The target is VapC, a bacterial ribonuclease. Its site combines helices bearing hydrophobic and charged side chains with loops that expose backbone for hydrogen bonding.

Target sequence: MIAVDTHALIWWVTGEAAKLSPAGKRALDSELLGGKVYVSSITAWEIAILVTRGRIELAIDPLRWLAIVGRIEAVEFVPIDNEIAVRSTHLGDGFHKDPADRFIVAMCMKMGVPLVTADDKIRRYPHVTTIW

Starting minibinder, 66 residues: MEEILKLLRKYAESEEEYKRLVEIFKRELEKSGGDVEAALYEVVKEAKSRRIAFEILKLFKYKEFN

All structures and changes in binding come from a model's predictions rather than measurements. Edits are made to the working design, the best so far, and residues belong to the binder unless marked as the target's.

## Design 1

Problem: How do Y41F, K61N, E64A and F65L fare against the start?

Solution: The calculation strongly disfavors them and finds no reliable pose. E64A removes the carboxylate that hydrogen-bonds to target W11 and pairs with target K19, while F65L removes a ring lying against target R55, I56 and E57. Either loss may contribute.

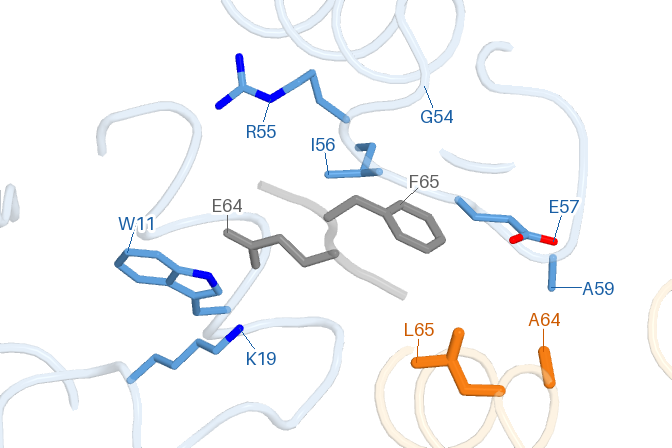
F65L and E64A laid onto the earlier pose, with old side chains gray, new ones orange and target residues, including W11, K19 and I56, blue. In every panel, a dashed line is a polar contact in that particular model; the text follows the consensus of the predictions, so the two can differ.

## Design 2

Problem: What follows from R50Q, L57K, F60M and Y62F?

Solution: They are strongly disfavored, leaving the binder's placement uncertain. L57, on helix 4, sits against target V13, W65, I68 and V69, a hydrophobic patch where lysine's charge is probably costly.

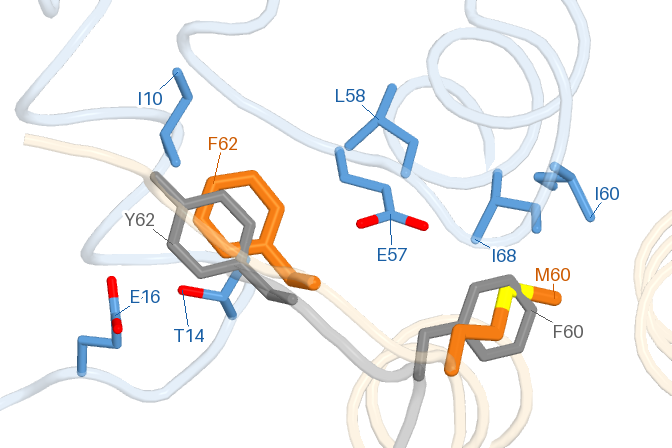
Y62F and F60M near target I10, L58 and I60.

## Design 3

Problem: What do E37R, Y41L, R50N and A53S do?

Solution: The calculation disfavors them heavily, and no dependable complex emerges. Shorter side chains may miss Y41's packing against target R64 and I68 and R50's hydrogen bond to the target R71 backbone.

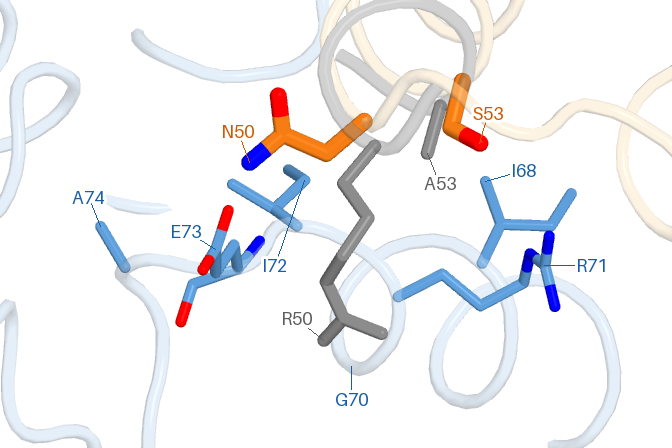
R50N and A53S near target R71 and E73.

## Design 4

Problem: How do R50T, F54Y, L57I and E64D compare with the working design?

Solution: They are strongly disfavored. T50 hydrogen-bonds to target E73 instead of R71, Y54 loses target V13, and I57 loses target V69. D64 keeps the salt bridge to target K19 but no longer reaches target W11 or I56. These losses apparently outweigh a new bond from K58 to the target W12 backbone.

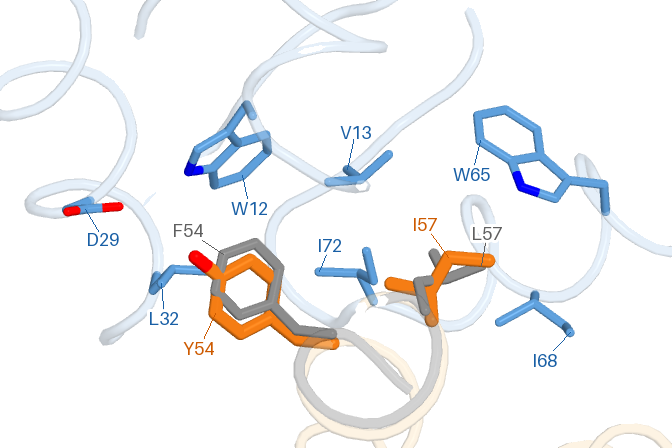
F54Y and L57I near target W12, V13 and W65.

## Design 5

Problem: What happens with E37F, Y41W, L57M and K63H?

Solution: The set is disfavored by a wide margin. F37 adds target I60, W41 trades target R64 for A67, and M57 keeps leucine's partners. H63 retains the backbone bond to target E57 but loses the packing. Such modest shifts do not readily explain the drop.

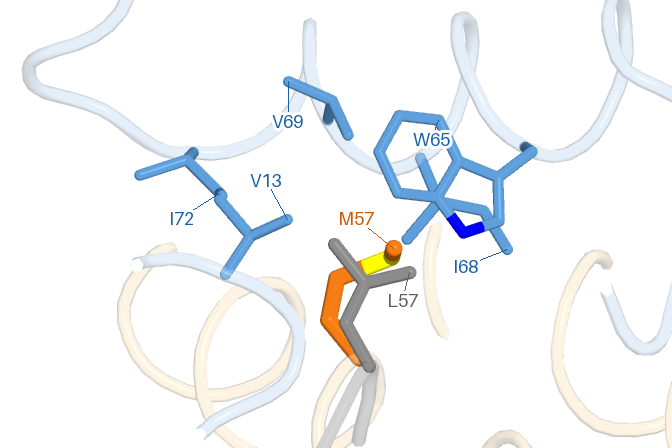
L57M near target V13, W65 and V69.

## Design 6

Problem: Where do K45M, A47V, L57F and E64A lead?

Solution: The calculation disfavors them. M45 spreads over target A67, I68 and R71, V47's backbone bonds to target R71, and F57 adds target I72. However, A64 gives up the polar links to target W11 and K19, a loss the extra packing may not repay.

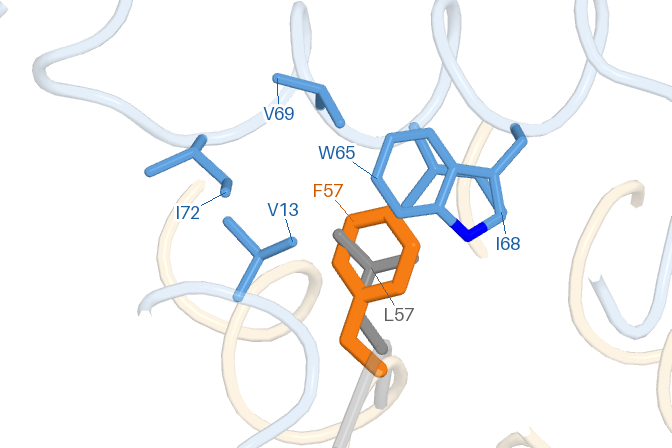
L57F near target V13, W65 and I72.

## Design 7

Problem: What is the effect of R50K, A53G, L57K and K58H?

Solution: They are strongly disfavored, with no trustworthy pose. Lysine again brings charge to a hydrophobic position, and glycine may loosen helix 4 where A53 meets target R71.

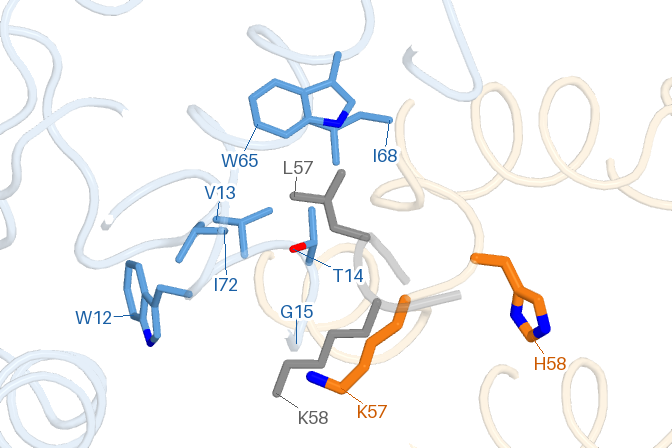
L57K and K58H near target V13, T14 and W65.

## Design 8

Problem: How do A47F, F54L, L57Y and K63F perform?

Solution: The calculation sharply disfavors them and cannot place the binder reliably. F54 rests against target W12, V13, L32 and I72. Leucine may underfill that space, while tyrosine may crowd position 57.

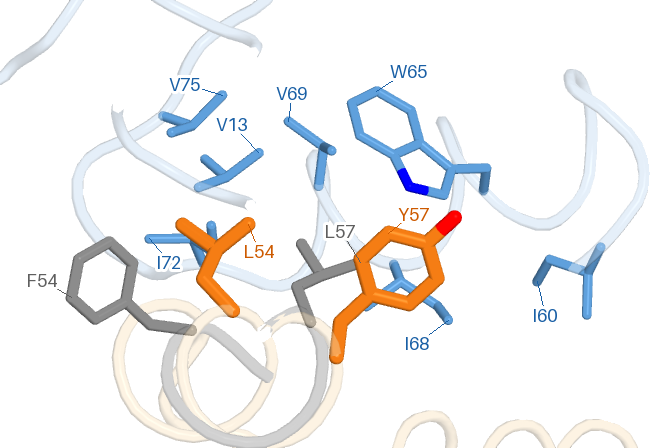
L57Y and F54L laid onto the earlier pose near target V13, W65 and I72.

## Design 9

Problem: What comes of A53R and K58R, both on helix 4?

Solution: The pair is strongly disfavored, and its pose is unresolved. A53 lies against target R71, so arginine there plausibly brings crowding and charge repulsion, although K58R could also contribute.

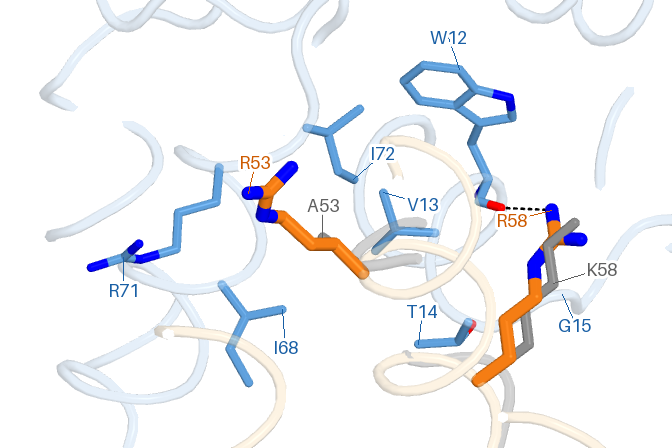
K58R and A53R near target T14, G15 and R71.

## Design 10

Problem: How does the calculation treat A53T, F54I, F60Y and F65M?

Solution: It strongly disfavors them, yielding no convincing arrangement. Threonine and isoleucine branch near the backbone and may strain helix 4. F60Y adds a hydroxyl to a ring whose partners, target A59, I60 and I68, are nonpolar.

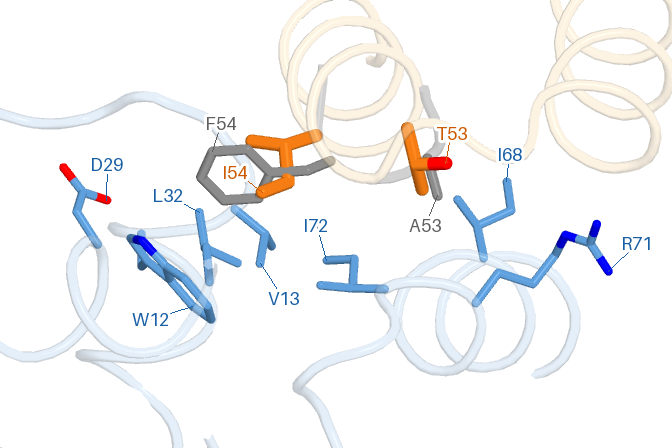
F54I and A53T near target W12, L32 and R71.

## Design 11

Problem: What about the loop edits A47G and R50L?

Solution: They are heavily disfavored. G47 gains a backbone bond to target R71, while L50 still touches target E73 but loses arginine's bond to the target R71 backbone. That loss, or a floppier loop, may be responsible.

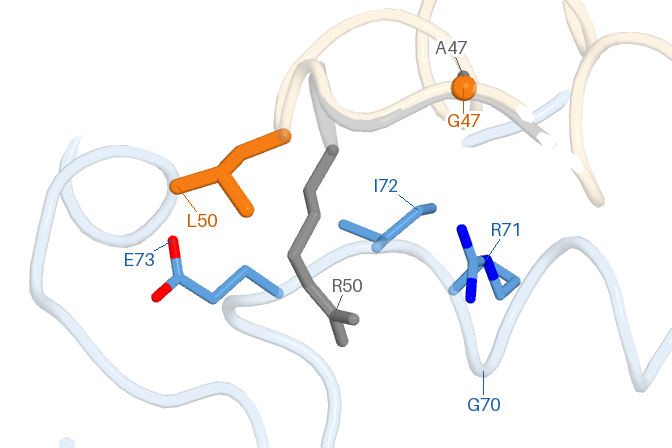
R50L and A47G near target R71 and E73.

## Design 12

Problem: What do E37D and Y41D do on helix 3?

Solution: The calculation is about neutral, and the working design stays. D37 still touches target A59, while D41 exchanges packing on target I68 for a salt bridge with target R64. V44, K45 and A53 lose contacts with target R71, so gains and losses may cancel.

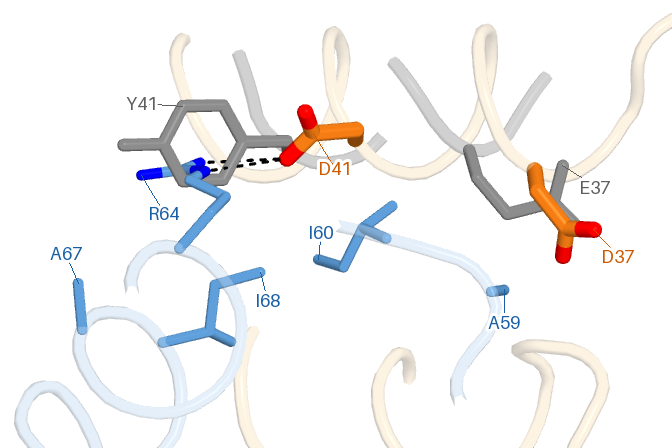
Y41D and E37D near target A59, R64 and I68.

## Design 13

Problem: How do R50K and E64Q fare?

Solution: They are disfavored. K50 forms a salt bridge with target E73 but drops the bond to the target R71 backbone. Q64 hydrogen-bonds to target W11 and K19 but, being neutral, forms no salt bridge. Arginine's bonding geometry, glutamate's charge or both seem to matter.

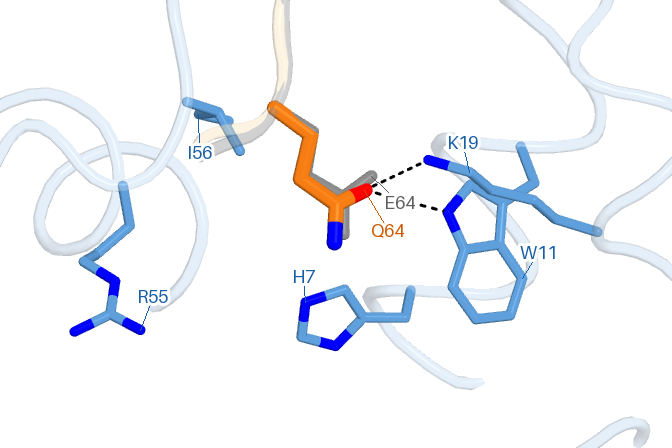
E64Q near target W11 and K19.

## Design 14

Problem: What results from E37R, R50D, L57I and F65Q?

Solution: The calculation strongly disfavors them, without settling on a pose. D50 could repel target E73, and I57 and Q65 may fit less well than the leucine and aromatic ring they replace.

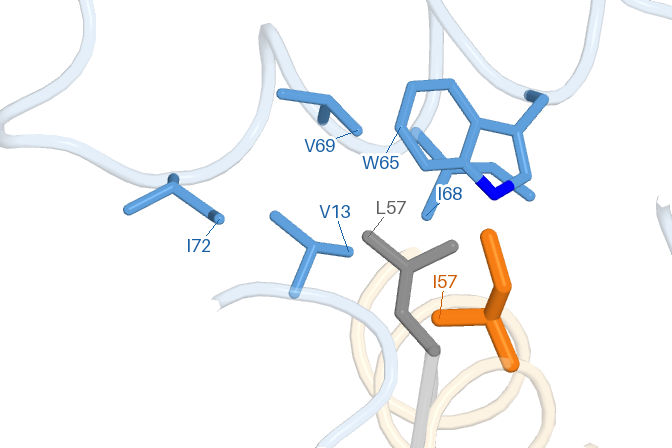
L57I near target V13, W65 and V69.

## Design 15

Problem: What follows from A47D and K58Q?

Solution: The pair is favored and enters the working design. Where K58 rests against target T14 and G15, Q58 hydrogen-bonds to the backbone of target W12, V13 and G15. An amide can both donate and accept, which suits exposed backbone. Position 47 goes from grazing target R71 to bonding with it through the binder's backbone. These gains appear to offset K61's lost bond to target A59, though neither edit is tested alone.

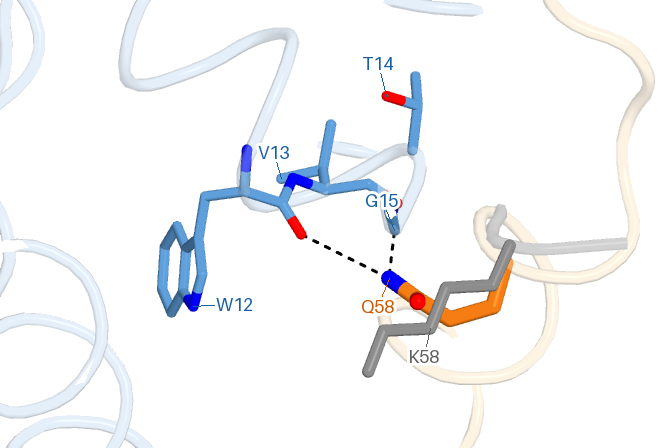
K58Q near target W12, V13 and G15.

## Design 16

Problem: How do A53L and Y62Q compare with this working design?

Solution: They are strongly disfavored, and the placement becomes unreliable. Leucine may be too large against target R71 and I72. Glutamine probably cannot match the Y62 ring's broad contact with target I10, T14, E16, I56 and L58.

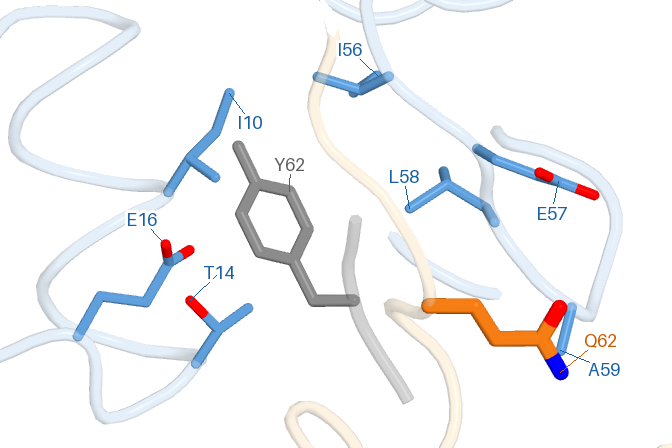
Y62Q near target I10, T14 and L58.

## Design 17

Problem: What happens with Y18E, V44A, K45M and F54Y?

Solution: The calculation favors them, and they are carried forward. K45 only brushes target R71 in the working design, whereas nonpolar M45 lies across target A67, I68 and R71. A44 keeps target I68 and bonds to target R71 through its own backbone. Y54 retains the ring's packing and adds a hydrogen bond to the target W12 backbone. R51 gains target L33, while E18, on helix 2, makes no lasting target contact. K45M and F54Y also occur in disfavored designs, so the accompanying edits appear to matter.

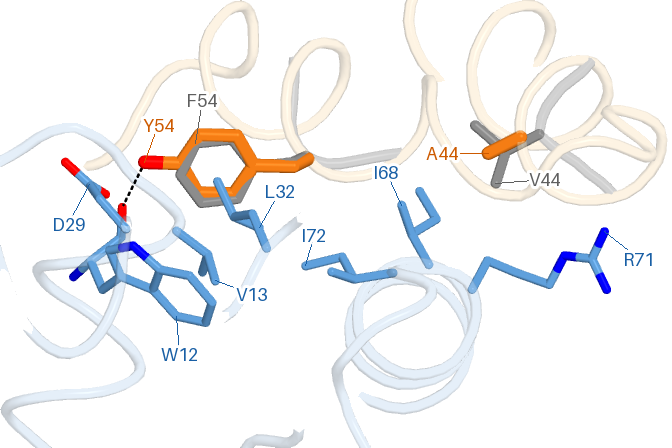
F54Y and V44A near target W12, I68 and R71.

## What the target wants

Design 17 is the best overall, carrying Y18E, V44A, K45M, A47D, F54Y and K58Q, and is predicted to bind better than the start.

Final sequence: MEEILKLLRKYAESEEEEKRLVEIFKRELEKSGGDVEAALYEVAMEDKSRRIAYEILQLFKYKEFN

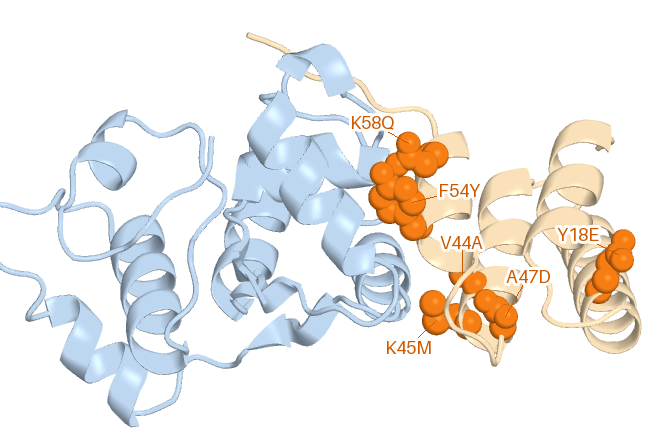
The final complex, with the target pale blue, the binder pale orange and side chains that differ from the start as orange spheres.

Because edits come in groups, preferences at single positions are inferred. The predictions favor a hydrophobic center: an aromatic ring at 54 against target W12 and L32, leucine at 57 against target V13 and W65, and A44, M45 and F60 around target I68. They also favor keeping the rings of Y62 and F65 along the target loop, where K63 and F65 pair backbone to backbone with target E57 and R55.

Around that center, they favor Q58 and R50 for bonds to target backbone, D47 beside target R71, and E64 reaching target W11 and K19. Position 41 appears to tolerate aspartate beside target R64. The combinations they disfavor include those that replace the small A53, put charge or a different shape at 57, remove R50, or shorten or neutralize E64.